The target is a winged helix-turn-helix transcriptional regulator from the Terrabacteria group, possibly just one domain of the protein. The binding site is mostly helical, combining a stretch near the N terminus with helices toward the C terminus, and it mixes hydrophobic and charged side chains.

Target sequence: MDESLRAVADPTRRAILRLVRDGELPAGEIAMHFPSISRPAVSQHLRVLTDAGLVDVRPQGNRRLYRWRREGLRDAAAFVDELWSDRLARLKAAAEREEWPERGRAARAHERSSKKERRR

The starting design is a 66-residue minibinder with three helices: SELRKIVKKLFKEAFGYELEDEEEIEKYVEIGRIVKKVAKKEGLSKEEAKELFIPLAKKKILADLQ

Structure prediction before any mutation:
């Protein structure tokens, strides 16, 4: 399993990434955006993101600044696409058609009508 | 609710995260509903349905981030 996808399965970690998408923030400022979460928990989230290659850390004096490393997630998305077999791709496409009903009707409705009765 | 339990279990098995937030749970339950419908229509086994859910959930995780 891709370490990056496991890291971002947590919605709090996704929110942290979005927060540092366009700029750098120290851990204390990041924590202010998540008041229901302890400061040690925020630090652990940042460690998980850093270890997964999704966040870079830059020292600034006595502080550490965190920012999103976009390359880490882009690589993970490409890797996931490479792992899926042709069969999974067909089933995935079928599932996506259920959300887009216009196309799903073609082949399967045709087979039902010809085996109607066996009495006569 | 049975579907919710199944979806939470699959998500934890696949991604190591226990879904607790109701808004998040509902996102993946919606995927579970679609997978259940396709599985019934196509005659998929339980394992095949799980193999369909996981890549759809991965795609949803990535879309929510981007």
């Amino acid at each position: 399993m891709d370490e990056s996808l496991r890291a971002v399965a947590d919605p709090t970690r996704r929110a942290i990434l979005r927060l540092v998408r366009d700029g750098e923030l120290p851990a204390g400022e990041i924590a202010m955006h998540f008041p229901s979460i302890s400061r040690p928990a925020v630090s652990q989230h940042l460690r998980v993101l850093t270890d997964a290659g999704l966040v870079d850390v830059r020292p600034q004096g006595n502080r550490r600044l965190y920012r999103w490393r976009r390359e880490g997630l882009r690589d993970a998305a490409a890797f996931v696409d490479e792992l899926w077999s042709d069969r999974l791709a067909r089933l995935k496409a079928a599932a996506e058609r259920e959300e887009w009903p216009e196309r799903g009707r073609a082949a399967r409705a045709h087979e039902r009508s010809s085996k109607k009765e066996r009495r006569r | 609710s049975e579907l919710r339990k199944i979806v939470k279990k699959l998500f934890k098995e696949a991604f190591g995260y226990e879904l607790e937030d109701e808004e998040e749970i509902e996102k993946y339950v919606e995927i579970g509903r679609i997978v259940k419908k396709v599985a019934k229509k196509e005659g998929l086994s339980k394992e095949e349905a799980k193999e369909l859910f996981i890549p759809l959930a991965k795609k949803k995780i990535l879309a929510d981030l981007q």

All structures and outcomes here come from computation, and none has been measured in an experiment. Each mutant is compared with the reference, the best design so far, which at first is the starting design. Edited residues always belong to the binder, and the partners they touch to the target.

How does Ala14Leu/Val38Leu/Glu48Val fare, given that Ala14 grazes the target's Arg6, Val38 rests against its Ala95 and Glu48 forms a salt bridge with its Arg87? This mutant is a far poorer predicted binder, with no reliable placement on the target. Two side chains grow and a charge pair is removed, so crowding or lost attraction could be responsible.

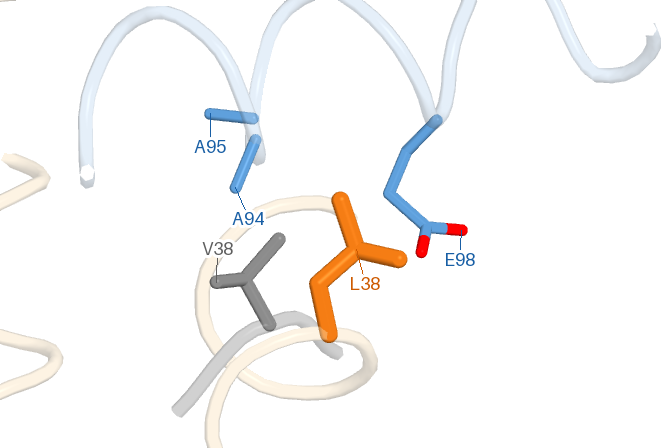
Val38Leu is laid onto the reference pose near target Ala94, Ala95 and Glu98, with the old side chain gray, the new one orange and target residues blue. Here and below, any dashes link polar atoms that lie close in one sampled model; only those that persist from model to model count as bonds in the text.

What follows from Pro55Ala/Lys59Glu/Lys60Gln, where Pro55 touches the target's Trp84, Lys59 pairs with its Glu96 but lies against its like-charged Lys92, and Lys60 has no steady partner? Predicted affinity rises, and this mutant becomes the reference. Glu59 forms a salt bridge with Lys92 and a hydrogen bond to Trp84, though it now sits near the like-charged Glu96. Ala55 keeps the Trp84 contact, and Gln60 remains unengaged. The charge reversal plausibly helps, but removing a proline from the third helix may also matter.

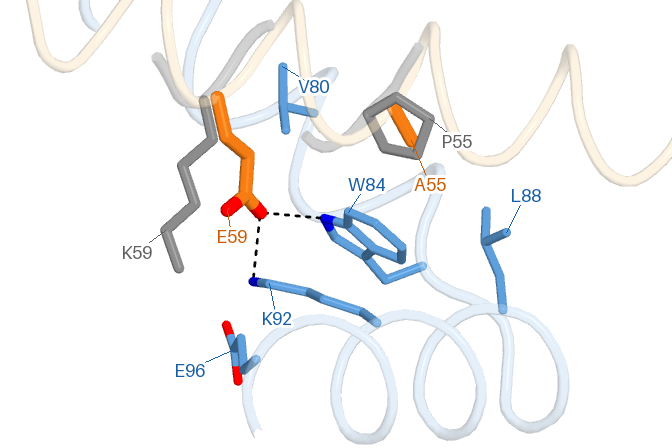
Lys59Glu and Pro55Ala are shown with target Trp84, Lys92 and Glu96.

In the binder, Tyr17 covers the target's Ala9, Asp10 and Pro11, Lys37 pairs with its Glu98, and Ala55 meets its Trp84; what does Tyr17Met/Lys37Gln/Ala55Trp do? The modelled interface deteriorates sharply, leaving no dependable binding arrangement. Methionine lacks the flat ring of tyrosine, glutamine gives up a salt bridge, and tryptophan may be too bulky beside Trp84. Any of these could account for the loss.

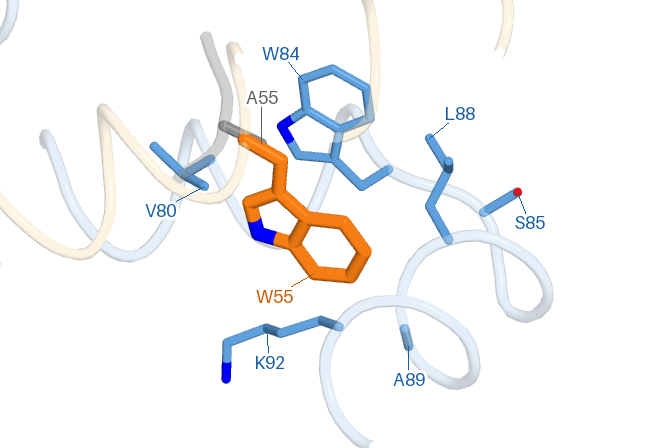
Ala55Trp is shown among target Val80, Trp84, Leu88 and Lys92.

What is the effect of Tyr17Val/Lys41Glu/Ala55Lys, which replaces the ring over the target's Ala9 to Pro11, a lysine paired with its Glu98 and the alanine beside its Trp84? The predicted effect is strongly negative, and the complex cannot be modelled with confidence. Valine probably covers less of the Pro11 patch, while the other edits put an acid near Glu98 and a long, charged chain near Trp84.

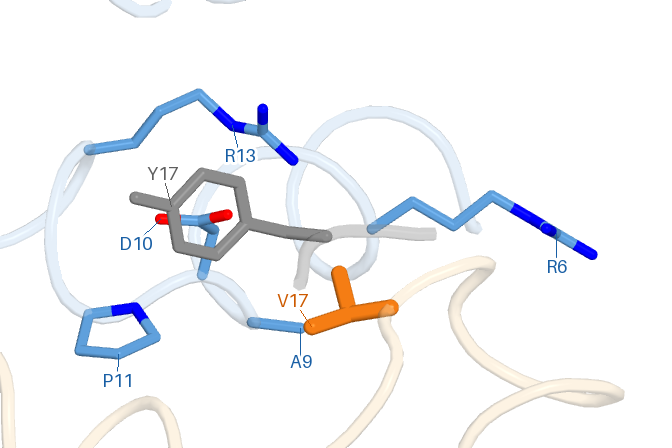
Tyr17Val is shown beside target Ala9, Asp10 and Pro11.

How does Glu59Asp/Leu62Met/Asp64Glu compare, when Glu59 engages the target's Trp84 and Lys92, Leu62 touches its Leu5, Leu73, Ala77 and Val80, and Asp64 lies against its Arg14? Predicted affinity falls. Asp59 keeps the Lys92 salt bridge but no longer reaches Trp84, and Met62 retains only Leu73. Glu64 gains a salt bridge with Arg14, which apparently cannot make up for those losses. Even chemically similar replacements can differ too much in length and shape.

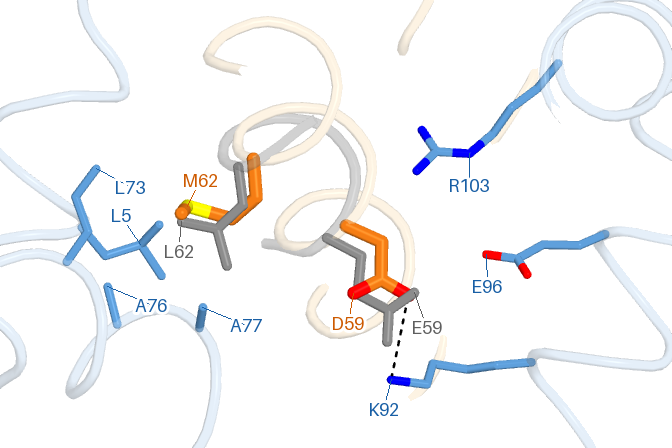
Glu59Asp and Leu62Met are shown with target Leu5, Leu73, Ala77 and Lys92.

What happens with Tyr17Lys/Lys37Tyr, given that Tyr17 lies across the target's Ala9, Asp10 and Pro11, and Lys37 forms a salt bridge with its Glu98? The pair is predicted to impair binding severely, and no trustworthy complex emerges. Lysine could in principle pair with Asp10, but is probably a poor substitute for a ring against alanine and proline. The Glu98 charge pair is given up too, so the cause remains ambiguous.

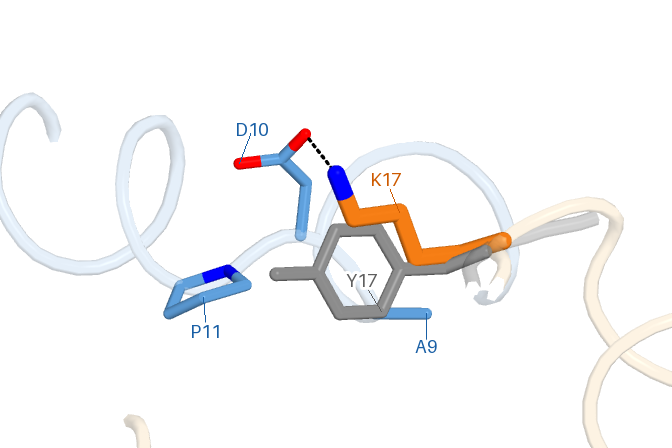
Tyr17Lys is shown with target Ala9, Asp10 and Pro11.

Glu42 touches the target's Leu91, Glu59 engages its Trp84 and Lys92, and Leu65 sits among its Arg14, Leu17, Trp68 and Leu73; how does Glu42Met/Glu59Leu/Leu65Tyr perform? It is a much poorer predicted binder, whose position on the target is uncertain. Leucine at 59 can form neither the salt bridge nor the hydrogen bond, and tyrosine may overfill the pocket around position 65.

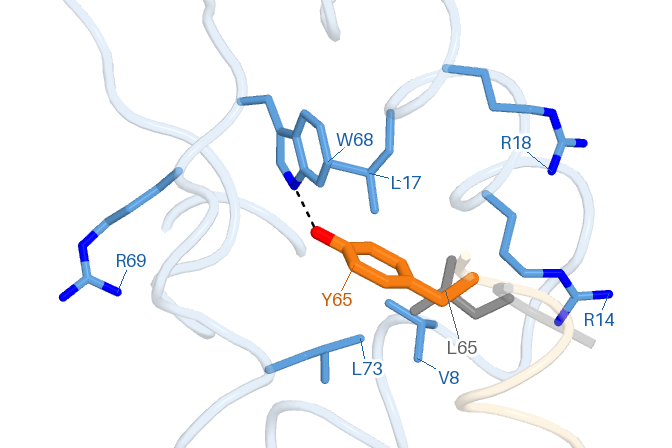
Leu65Tyr is shown among target Arg14, Leu17, Trp68 and Leu73.

What comes of Tyr17Gly/Gly32Ala/Lys41Glu, where Tyr17 covers the target's Ala9 to Pro11, Gly32 has no lasting contact and Lys41 pairs with its Glu98? Predicted affinity falls steeply, with no convincing docked structure. Glycine leaves no side chain to cover the patch. Every mutant replacing Tyr17 has now lost its fit, which suggests that the ring matters, although each carries other edits.

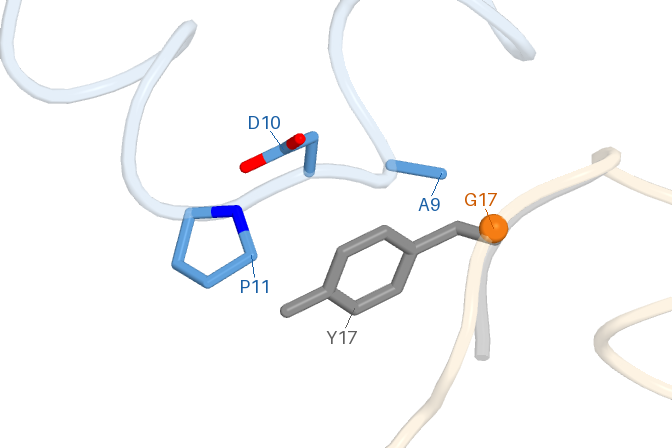
Tyr17Gly is laid onto the reference pose beside target Ala9, Asp10 and Pro11.

How does Glu59Tyr/Leu65Asp fare, replacing the partner of the target's Trp84 and Lys92 along with the leucine that meets its Arg14, Leu17, Trp68 and Leu73? The modelled interface deteriorates badly, and the binder cannot be placed with any certainty. Despite the nearby arginine, the pocket at 65 is largely hydrophobic, so burying aspartate there is probably costly. Tyrosine at 59 also forfeits the charge pairing with Lys92.

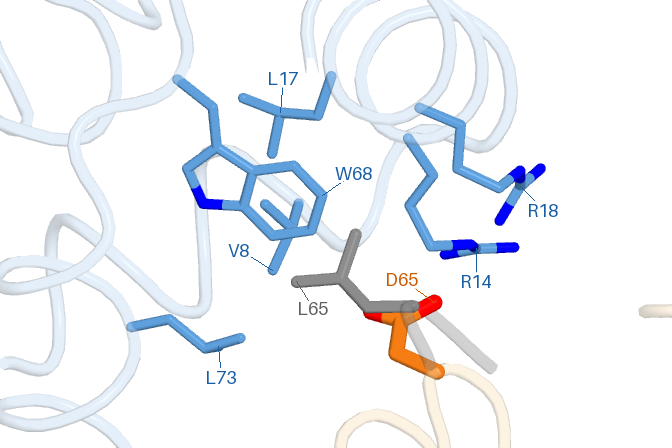
Leu65Asp is laid onto the reference pose among target Arg14, Leu17, Trp68 and Leu73.

What does Ala14Pro/Lys58Arg do, when the backbone of Ala14 hydrogen-bonds to the target's Arg6, and Lys58 pairs with its Asp2 while touching its Leu5, Val80 and Leu83? The predicted effect is positive, and both edits enter the reference. Pro14 keeps the backbone bond, and Arg58 keeps the hydrophobic contacts but not the salt bridge. The binder's Phe15 also reaches target Leu5. A small shift of the first helix may be involved, but the contacts offer no clear explanation.

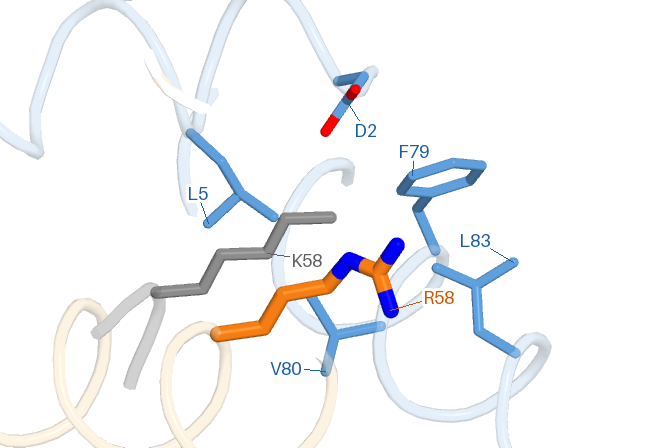
Lys58Arg is shown with target Asp2, Leu5, Val80 and Leu83.

Pro14 bonds to the target's Arg6, Val38 rests on its Ala94 and Ala95, and Leu65 fills the pocket by its Leu17 and Trp68; what is the result of Pro14Ala/Val38Leu/Leu65Ile? This mutant is a poorer predicted binder. Ala14 only brushes Arg6, Leu38 touches the same two alanines, and Ile65 trades Leu17 for Val8. The binder's Glu59 also loses its packing against target Trp84. The changes are scattered, and none stands out as the cause.

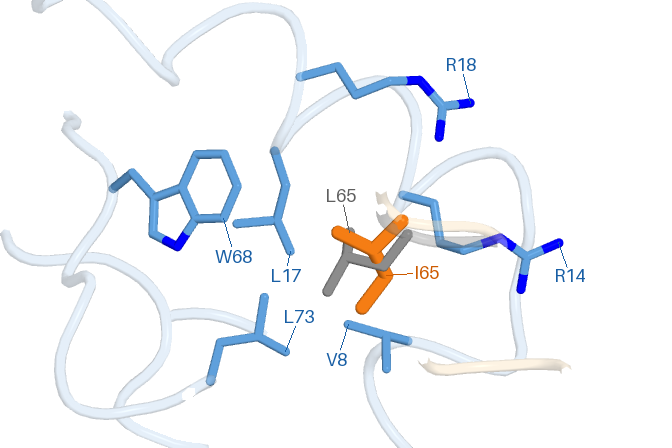
Leu65Ile is shown with target Val8, Leu17, Trp68 and Leu73.

How does Arg4Lys/Pro14Ala/Val38Leu compare, given that Arg4 has no steady partner, Pro14 bonds to the target's Arg6 and Val38 meets its Ala94 and Ala95? Predicted affinity falls. Lys4 stays unengaged, Ala14 again loses the backbone bond, and Leu38 gains no partner. Elsewhere, binder Phe15, Glu42 and Glu59 lose packing against target Leu5, Leu91 and Trp84, respectively. Suspicion rests on the two edits shared with the previous mutant.

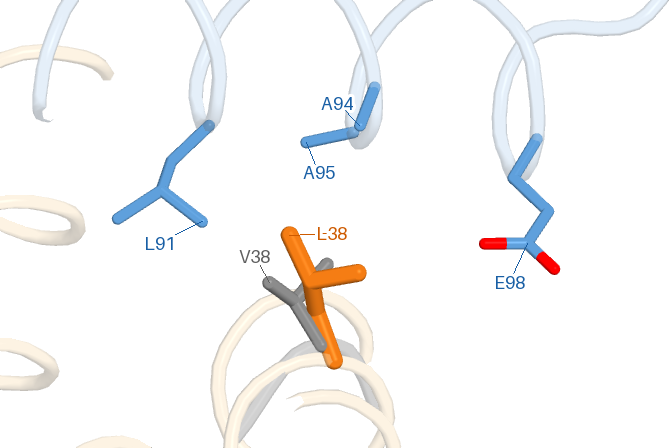
Val38Leu is shown near target Leu91, Ala94 and Ala95.

What follows from Glu13Asp/Leu62Ser/Leu65Met, where Glu13 grazes the target's Arg6, Leu62 touches its Leu5, Ala77 and Val80, and Leu65 contacts its Arg14, Leu17, Trp68 and Leu73? These edits are predicted to impair binding greatly. Asp13 has no steady contact, Ser62 hardly reaches the leucine's former partners, and Met65 meets only Val8 and Leu73. Loosening two neighbouring hydrophobic anchors is the likely cause.

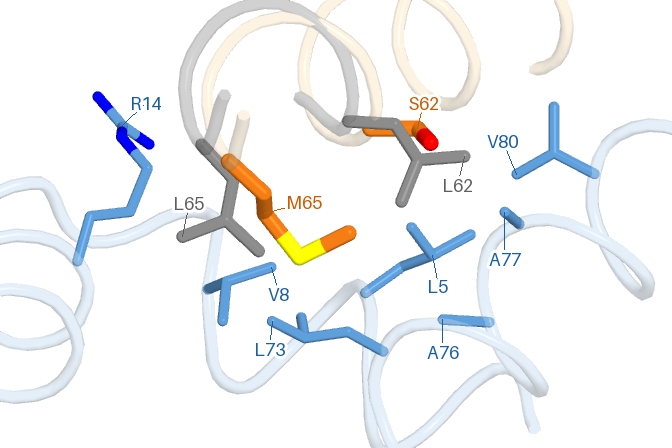
Leu65Met and Leu62Ser are shown with target Leu5, Val8, Leu73, Ala77 and Val80.

What about Val38Leu/Leu65Ile alone, altering the contact with the target's Ala94 and Ala95 and the occupant of its Leu17 and Trp68 pocket? The predicted effect is negative. Leu38 shifts from Ala95 to Leu91, which the binder's Glu42 no longer touches. Ile65 loses Trp68 but gains Val8 and a backbone hydrogen bond to Arg21. Every mutant containing Val38Leu has scored below its reference, so the larger side chain may sit poorly against this alanine-lined surface.

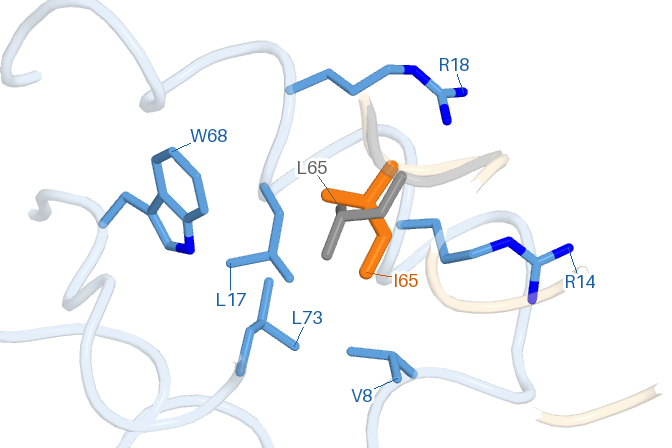
Leu65Ile is shown with target Val8, Arg14, Leu17 and Trp68.

Leu52 touches the target's Leu91, Arg58 lies along its Leu5, Val80 and Leu83, and Leu65 meets its Arg14, Leu17, Trp68 and Leu73; how does Leu52Val/Arg58Ala/Leu65Ile perform? The modelled interface improves, making this mutant the reference. Val52 keeps Leu91, while Ala58 retains only Leu5. Ile65 holds all the leucine's partners and adds Val8 and the backbone bond to Arg21. Smaller side chains at 52 and 58 may let the third helix settle more closely. Isoleucine is evidently acceptable here, which adds to the suspicion of Val38Leu in the earlier mutants.

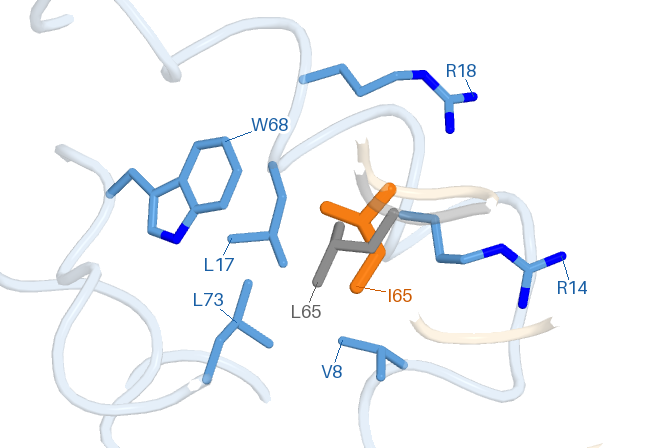
Leu65Ile is shown among target Val8, Arg14, Leu17, Trp68 and Leu73.

What does Pro14Ala/Lys41Glu do, now that Pro14 bonds to the target's Arg6 and Lys41 only skims its Glu98? Predicted affinity is essentially unchanged, and the reference stays. Ala14 keeps the backbone bond. Glu41 sits near the like-charged Glu98, but the binder's Lys37 gains a salt bridge to that residue, perhaps compensating. Neither Pro14 nor Lys41 appears essential in this setting.

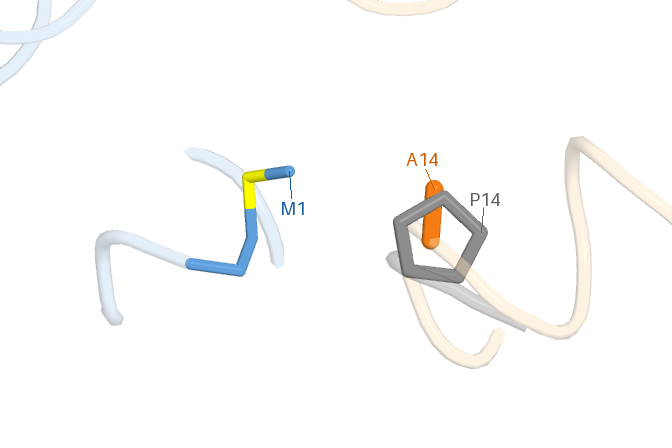
Pro14Ala is shown with target Met1.

The best design overall carries Ala14Pro/Leu52Val/Pro55Ala/Lys58Ala/Lys59Glu/Lys60Gln/Leu65Ile relative to the start. It is a far better predicted binder than the starting design, and its interface is modelled with confidence.

Final sequence: SELRKIVKKLFKEPFGYELEDEEEIEKYVEIGRIVKKVAKKEGLSKEEAKEVFIALAAEQILADIQ

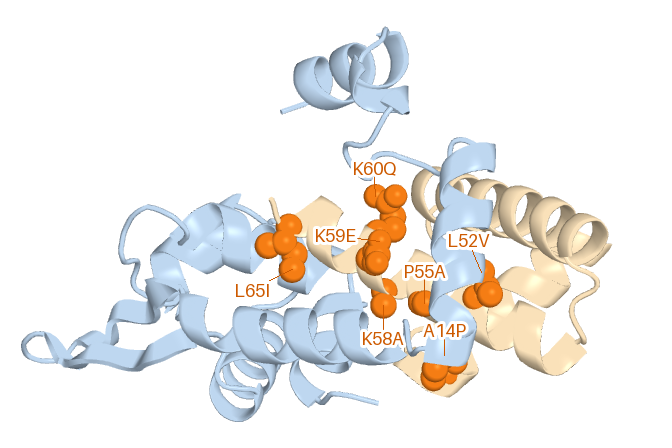
The whole final complex is shown with the target pale blue, the binder pale orange and the side chains that differ from the start as orange spheres.

Since the edits came in groups, preferences at single positions are inferences. The predictions favor a binder whose third helix carries much of the interface. Leucine at 62 lies against the target's Leu5, Ala77 and Val80, and isoleucine or leucine at 65 fills the pocket around its Leu17, Trp68 and Leu73. Glutamate at 59 has the charge to pair with the target's Lys92 and the length to reach its Trp84. Compact residues do well at binder positions 52, 55 and 58. Outside this helix, the predictions favor tyrosine at 17 over the target's Ala9 to Pro11 and valine at 38 against its Ala94 and Ala95, while position 14 accepts proline or alanine.

The changes to avoid, on these predictions, are removing the binder's Tyr17 ring, enlarging its Val38 or Ala55, shortening or neutralizing its Glu59, placing serine or methionine at 62, and placing aspartate, tyrosine or methionine at 65.